Target, a DUF4286 family protein from Mesonia: MFIFNITVNIQEDIQEAWVDWVKHTYMPRMLSLDTFSKAVMTRVLVEEEMGGYTYSIQYTVPNKTKLESFRAKNKNPLGETPMLFKDKFVYFTTELHIIDEQ

Starting binder, a nanobody (VHH): QVQLQESGGGLVQPGGSLRLSCAASGSDISGYVVGWYRQAPGKQRELVAAIMSTGLTLYADSVKGRFTISRDNAKNTVYLQMNSLKPEDTAVYYCTAENVPLGLDYWGQGTQVTVSS

The predicted pose of the binder on its target:
Amino acid sequence: MFIFNITVNIQEDIQEAWVDWVKHTYMPRMLSLDTFSKAVMTRVLVEEEMGGYTYSIQYTVPNKTKLESFRAKNKNPLGETPMLFKDKFVYFTTELHIIDEQ
Amino acid sequence: QVQLQESGGGLVQPGGSLRLSCAASGSDISGYVVGWYRQAPGKQRELVAAIMSTGLTLYADSVKGRFTISRDNAKNTVYLQMNSLKPEDTAVYYCTAENVPLGLDYWGQGTQVTVSS
């Protein structure tokens, strides 16, 4: 079991609209792909000021082959967003291997 | 496959009001993110207001409290009520409709708004 994680920092002025779009459009779209079985969106709690708000969107992937196939096809997973978000967020991705769940 | 037609622009005195309409044809846009953008001569196109498919609204700081975006899904139409208009609001106003999951984005032809004494 693997996690495809997207970490996003979003500007304050569009944060509410961005969260709304992710919850109601982006996450459902990603789950409609055969790749992912679960999605969790979290807000990253930070003590220092970095500007904006930071979120994590974590998608569960059943095996590495599906993860690699998705990554090869989707080099910019947030490359297609509504124009109102243009230049208002930055992101990076990380890939995690689930070692244990209890 | 979606066509957007703006209407309601024109010449108005400072402090006046206009209501822009963006009527969609070809497909239902109730699931789309709809935005109003404007472009003044020699300036970059800028977001004025947007309405999400959920009904959540967003406004540029320069228009907050003066402009109101609304959606009438039964008429497949989005409105921009513009009150307390200023000369700085003079621009061509464009309606957009986006369904990003389908890779679809559409623009109207634009409507001129001129605020002048």
């Amino acid at each position: 079991m693997f996690i495809f994680n997207i970490t996003v920092n979003i500007q304050e002025d569009i944060q509410e609209a961005w969260v709304d779009w992710v919850k109601h459009t982006y996450m459902p779209r990603m789950l409609s792909l055969d790749t992912f079985s679960k999605a969790v969106m979290t807000r990253v709690l930070v003590e220092e000021e970095m500007g904006g708000y930071t979120y994590s969107i974590q998608y569960t992937v059943p095996n590495k082959t599906k993860l690699e196939s998705f990554r090869a096809k989707n080099k910019n997973p947030l490359g297609e967003t509504p124009m109102l978000f243009k230049d208002k967020f930055v992101y990076f991705t990380t890939e995690l291997h689930i070692i244990d769940e209890q | 496959q979606v066509q957007l037609q703006e209407s309601g622009g024109g010449l108005v005195q400072p402090g006046g009001s206009l209501r822009l309409s963006c009527a969609a044809s070809g497909s239902d846009i109730s699931g789309y993110v709809v935005g109003w953008y404007r472009q003044a001569p020699g300036k970059q196109r800028e977001l004025v207001a947007a309405i999400m498919s959920t009904g959540l609204t967003l406004y540029a700081d320069s228009v907050k409290g003066r402009f109101t975006i609304s959606r009438d899904n039964a008429k497949n139409t989005v409105y921009l009520q513009m009150n307390s208009l200023k000369p700085e609001d003079t621009a061509v106003y464009y309606c957009t409709a986006e369904n990003v999951p389908l890779g679809l984005d559409y623009w109207g032809q634009g409507t001129q708004v001129t605020v002048s004494s």

The site comprises a helical face of the target running from Glu16 to Arg29, the preceding loop residues Asp13 and Ile14, and a second segment in which loop residues Glu80 to Pro82 lead into helical Met83 to Phe85. Initially, the binder's CDR2 lies along the helical face, CDR3 spans both segments, CDR1 touches target Pro82, and framework residues meet target Met83 and Leu84. Numbering is sequential along each chain and follows no antibody scheme, and all mutations are in the binder. Every structure and outcome described here comes from prediction, and none has been measured. Each variant is compared with its parent, the best design up to that point.

V100D+P101D leaves the binder's predicted hold on the target about the same. In CDR3, Val100 rests against target Trp21 and Glu80 to Pro82, and Pro101 against target Thr25 and Arg29. Both new aspartates form salt bridges with Arg29, and Asp100 also hydrogen-bonds to Trp21, but packing on Thr25, Glu80 and Thr81 is lost. The polar gains may merely offset the lost packing and the cost of desolvating two charges. The parent is kept.

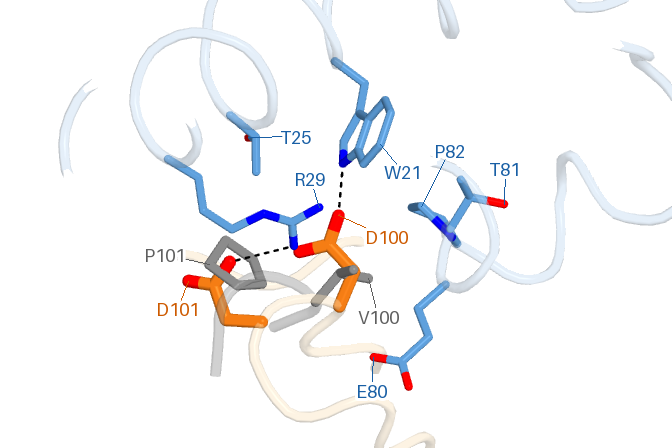
V100D+P101D near target Trp21, Arg29 and Pro82, with old side chains in gray, new ones in orange and target residues in blue. In every panel, a dashed line is a polar contact in that particular model; only those that persist from model to model count as bonds in the text.

In mutant V100T, modelled binding is preserved. Threonine resembles valine in shape and keeps the contacts with target Trp21, Thr81 and Pro82, though not Glu80. It adds a hydrogen bond to Trp21 and, through its backbone, another to target Arg29. Again the added polar contacts bring no net benefit, and valine stays.

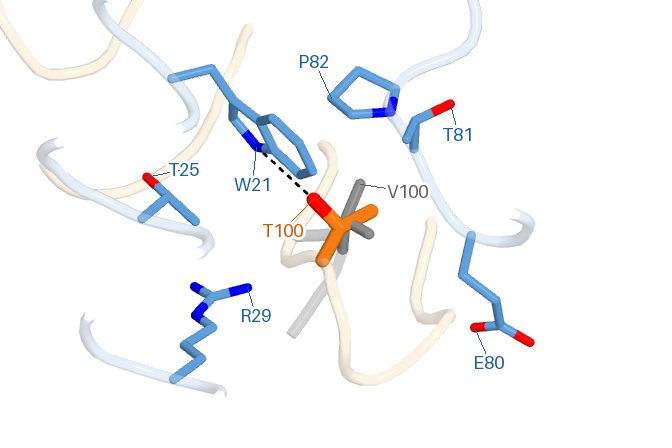
V100T beside target Trp21, Arg29, Thr81 and Pro82.

For E98D+P101N, the computed verdict is a gain. In CDR3, the shorter Asp98 retains glutamate's packing on target Pro82 and Met83 and its hydrogen bond to the Met83 backbone. Binder Asn101 gives up target Thr25 but hydrogen-bonds to target Arg29 while still lying against it. Either a less flexible acid or the new bond could be responsible. Both mutations are carried forward.

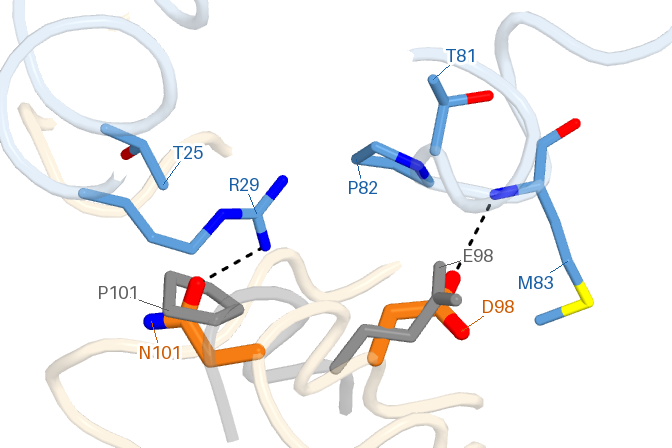
E98D+P101N with target Arg29, Pro82 and Met83.

Predicted binding under L58A is impaired. Leu58, in CDR2, only grazes target Asp13, Ile14 and Leu84, and alanine keeps just a faint touch on Ile14. Elsewhere, binder Asp98 stops packing against target Met83. Leucine may provide useful cover at the interface edge, although such light contacts explain the loss poorly. The mutation is dropped.

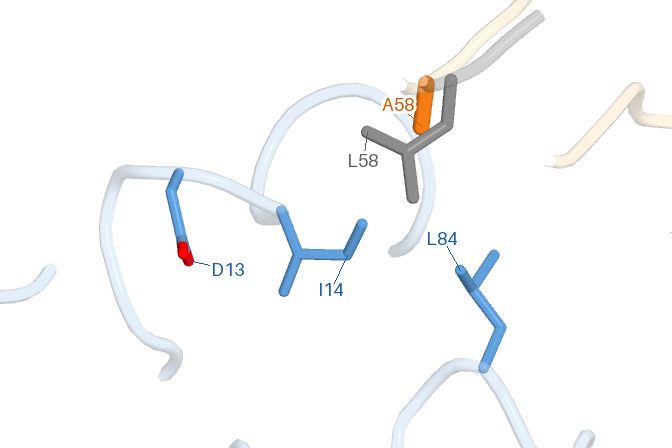
L58A near target Asp13, Ile14 and Leu84.

Per the model, V33I moves binding upward relative to the parent. This CDR1 position sits against target Pro82 with either side chain. With isoleucine, binder Ala50 and Leu58 also close on target Leu84, while binder Asp98 loses its packing on target Met83. The extra carbon plausibly improves the fit around this nonpolar patch. Ile33 joins the parent.

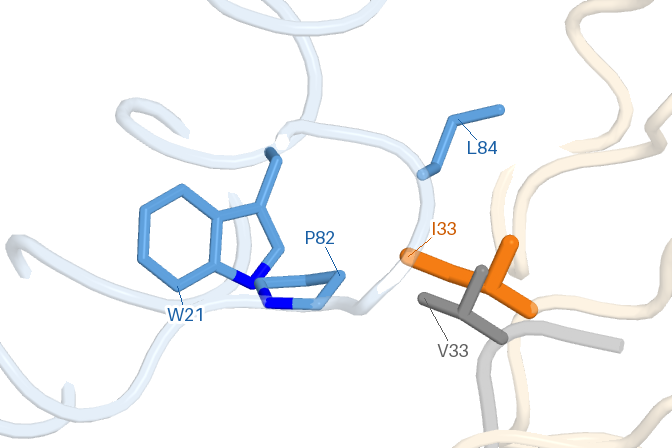
V33I with target Trp21, Pro82 and Leu84.

With I33Y+T54S+L58M, computed binding weakens. Binder Tyr33 reaches target Trp21 as well as Pro82. In CDR2, Ser54 keeps the hydrogen bond to target Asp20 but lacks threonine's packing on Asp20 and His24, and Met58 loses target Ala17. Binder Leu47 and Ala50 also disengage from target Leu84, and binder Asp98 from Pro82. The scattered losses suggest a poorer fit that cannot be assigned to one mutation, and none is retained.

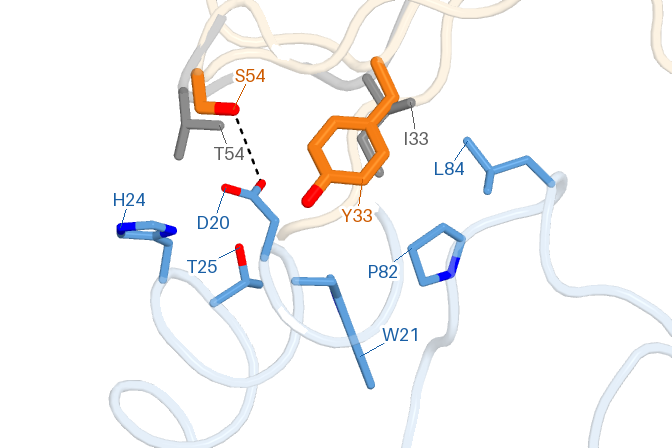
I33Y+T54S near target Asp20, Trp21, His24 and Pro82.

D98E+G103R makes the binder neither more nor less adherent in the prediction. Binder Glu98 keeps the backbone hydrogen bond to target Met83 and packs against that residue. In CDR3, Arg103 forms a salt bridge with target Glu80, where glycine had no stable partner. However, binder Tyr37 loses its packing on Met83, and binder Ala50 and Leu58 theirs on target Leu84, perhaps cancelling the gains. The parent stands.

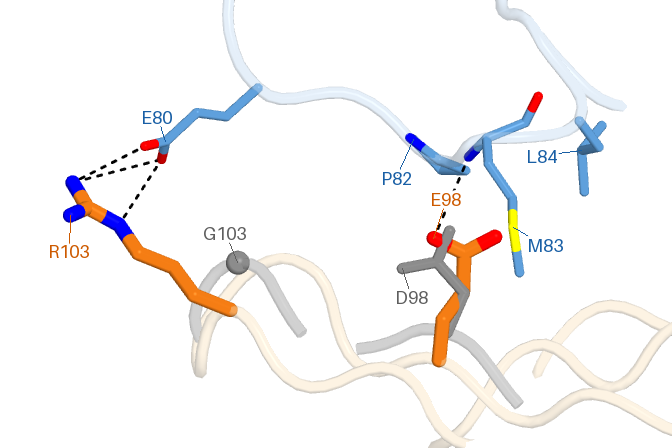
D98E+G103R with target Glu80, Pro82 and Met83.

In mutant M52F+L56F+L58W, expected binding is greatly diminished. Among these CDR2 residues, Phe52 adds target Phe85 to methionine's contacts, Phe56 meets the same helix residues as leucine, and Trp58 trades target Leu84 for a hydrogen bond to the backbone of target Asp13. Binder Ile33 gains Leu84, but Ala50 loses it and Thr54 no longer packs against target Asp20. Three aromatic side chains may be too bulky to seat together, though the contacts alone do not account for so large a drop. The set is discarded.

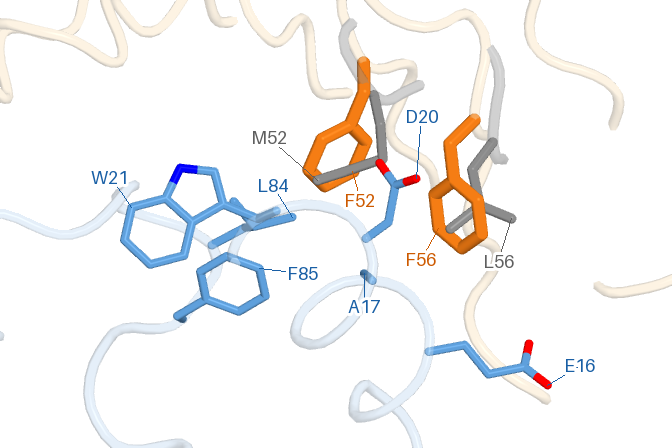
M52F+L56F near target Ala17, Asp20, Trp21 and Phe85.

The computed verdict on L56V is neutral. Valine still covers target Glu16 and Asp20 but no longer reaches Ala17. Binder Leu47 and Ala50 also slip from target Leu84, and binder Asp98 from target Pro82. A smaller branched side chain appears sufficient on this helix surface, but the parent keeps leucine.

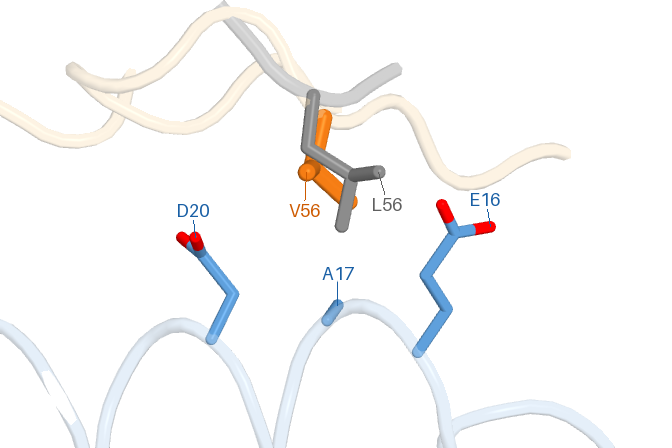
L56V beside target Glu16, Ala17 and Asp20.

Modelled binding under D105L is improved. Asp105, in CDR3, scarcely reaches target Met83, whereas leucine packs against it. Replacing a charge with a hydrocarbon side chain probably gives this nonpolar methionine a more complete hydrophobic enclosure. Leu105 is carried forward.

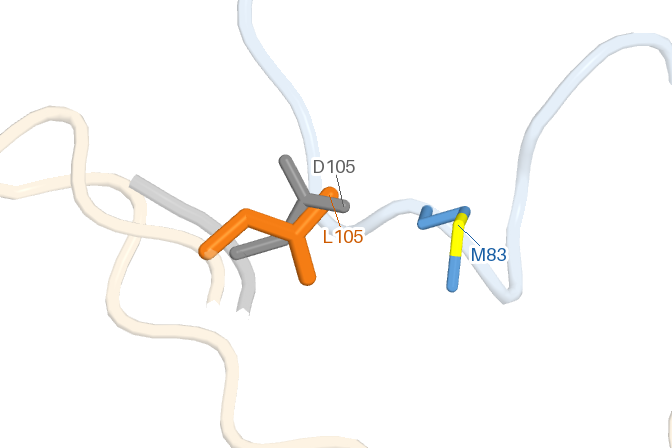
D105L beside target Met83.

After D98G, predicted binding moves sharply downward. In the parent, Asp98 lies against target Pro82 and hydrogen-bonds to the backbone of target Met83. The variant cannot be placed reliably on the target, so its contacts are unknown. Glycine removes what is probably an anchoring side chain and may also loosen CDR3. Aspartate stays.

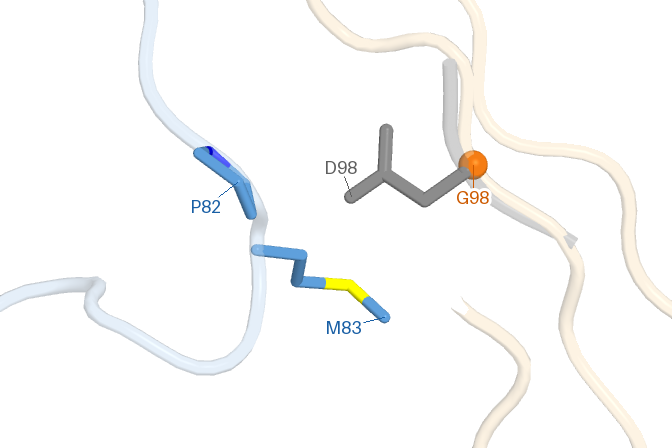
D98G laid onto the parent's pose, with target Pro82 and Met83.

With L56G, computed binding weakens greatly. Binder Leu56 covers target Glu16, Ala17 and Asp20, while glycine only brushes Asp20. Since valine is tolerated, the position seems to need some side-chain bulk against the helix, although added backbone flexibility could contribute too. The parent is unchanged.

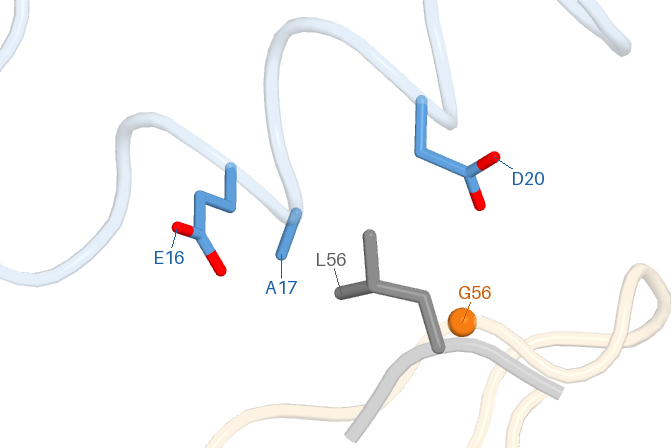
L56G beside target Glu16, Ala17 and Asp20.

I33A+V100L renders the binder's predicted grip much weaker. Binder Ile33 touches target Pro82 and Leu84 in this parent, and alanine holds neither. Binder Leu100 keeps Pro82 and meets target Trp21, but loses Glu80 and Thr81. Elsewhere, binder Met52 shifts from Trp21 to Leu84, binder Thr96 leaves target Met83, and binder Asn101 loses its hydrogen bond to target Arg29. A gap at position 33 is a plausible cause, but neither mutation is tested alone. Both are dropped.

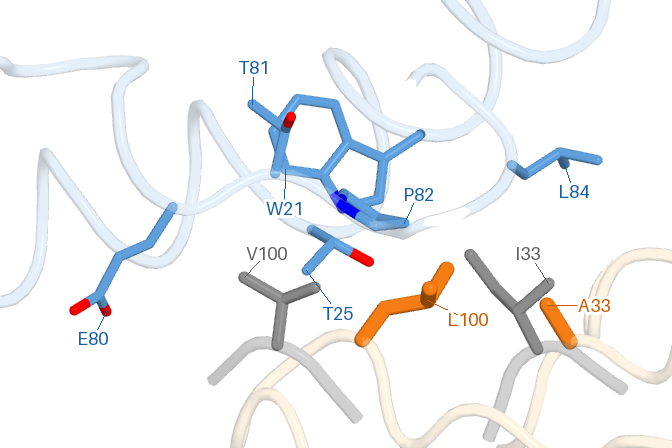
I33A+V100L near target Trp21, Thr81, Pro82 and Leu84.

In mutant A50S+L58F+L102W, modelled binding is severely diminished. In CDR2, Ser50 presses against target Leu84, which alanine only skims in this parent, and Phe58 keeps target Ile14 but loses Ala17. CDR3 position 102 has no lasting target contact as leucine or tryptophan. A hydroxyl beside a nonpolar residue, or a poorly fitting ring, may be costly, but the size of the loss is unexplained. The parent is retained.

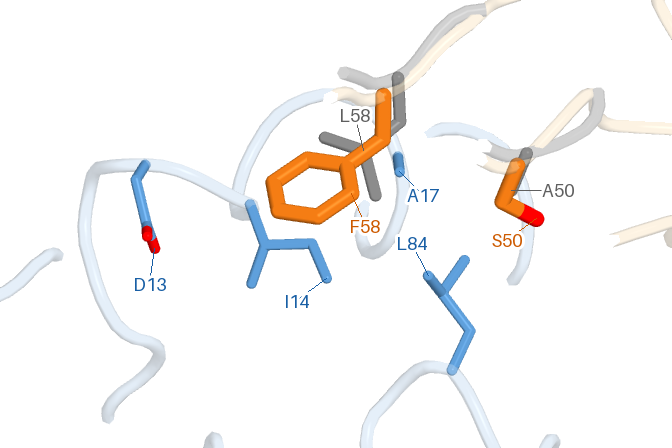
A50S+L58F near target Ile14, Ala17 and Leu84.

For L56V+L58A+V100F, the prediction is a gain. Binder Phe100 keeps valine's contacts with target Glu80, Thr81 and Pro82 and extends to Trp21 and Arg29, bridging the two segments of the site. Binder Val56 loses target Ala17, Ala58 makes only glancing contacts, and framework Asp61 comes near the like-charged target Asp13. Because L56V alone is neutral and L58A alone unfavorable, albeit in earlier parents, the phenyl ring is the likeliest source of the gain. All three mutations are carried forward.

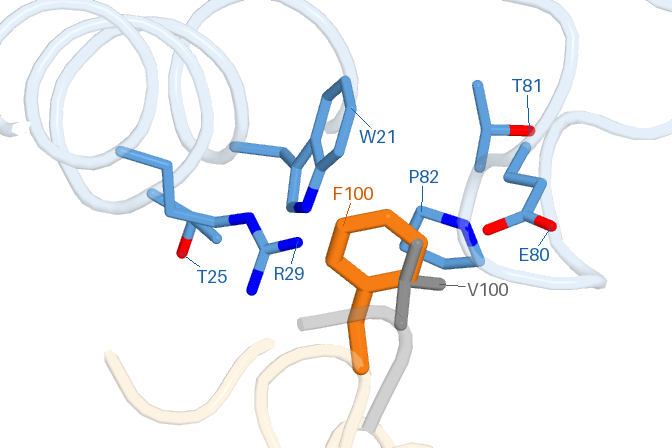
V100F with target Trp21, Arg29, Glu80, Thr81 and Pro82.

Expected binding under G103R is preserved. Arginine again forms a salt bridge with target Glu80, where glycine makes no steady contact. The pair may be too exposed to solvent to repay the cost of ordering a long side chain. Glycine stays.

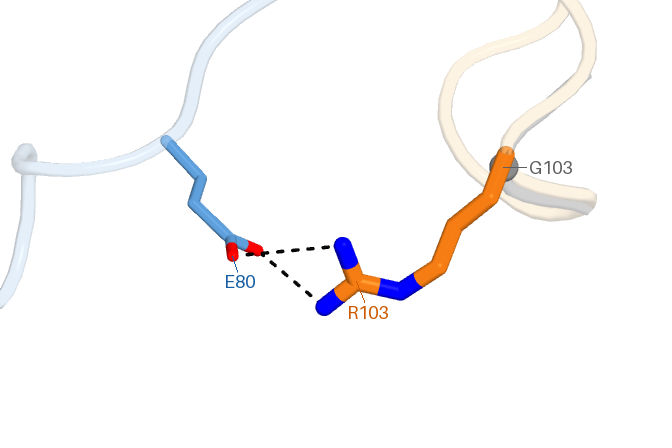
G103R beside target Glu80.

The best design overall carries V33I+L56V+L58A+E98D+V100F+P101N+D105L. It is predicted to bind far better than the starting nanobody, and its interface is modelled with confidence.

Final sequence: QVQLQESGGGLVQPGGSLRLSCAASGSDISGYIVGWYRQAPGKQRELVAAIMSTGVTAYADSVKGRFTISRDNAKNTVYLQMNSLKPEDTAVYYCTADNFNLGLLYWGQGTQVTVSS

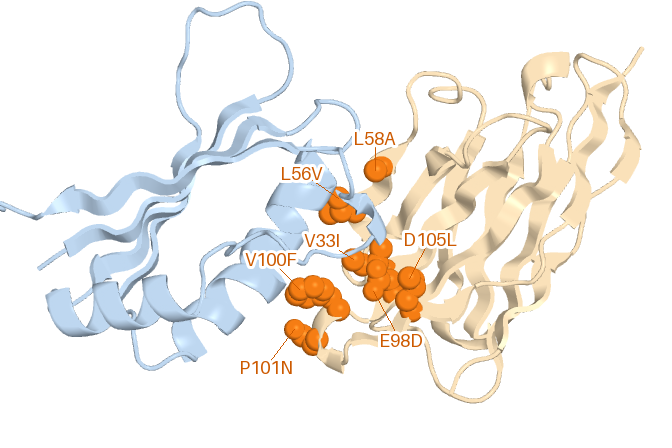
The whole final complex, with the target in pale blue, the binder in pale orange and side chains that differ from the start as orange spheres.

The predictions favor a binder that surrounds target Pro82, Met83 and Leu84 with closely fitting, mostly nonpolar side chains. Binder Ile33 covers Pro82; binder Tyr37, Thr96, Leu105 and Trp107 enclose Met83; and binder Leu47 and Ala50 meet Leu84. Within this patch, position 98 needs a side chain that hydrogen-bonds to the Met83 backbone, as both aspartate and glutamate do. Phenylalanine appears best among the residues tried at position 100, where it links target Trp21 and Arg29 to the Glu80 to Pro82 loop. Along the helix, the favored arrangement has binder Met52 against target Trp21, binder Thr54 hydrogen-bonded to target Asp20, and leucine or valine at position 56. Binder Asn101 and Ala58 are less well supported, since each arrives with other mutations and neither is a main contact in the final complex.

The predictions disfavor glycine at binder position 56 or 98. Variants with alanine or tyrosine at 33, or with aromatic substitutions in CDR2, also fare worse, although these are tested only in combinations. New salt bridges to target Arg29 or Glu80 bring no net predicted gain.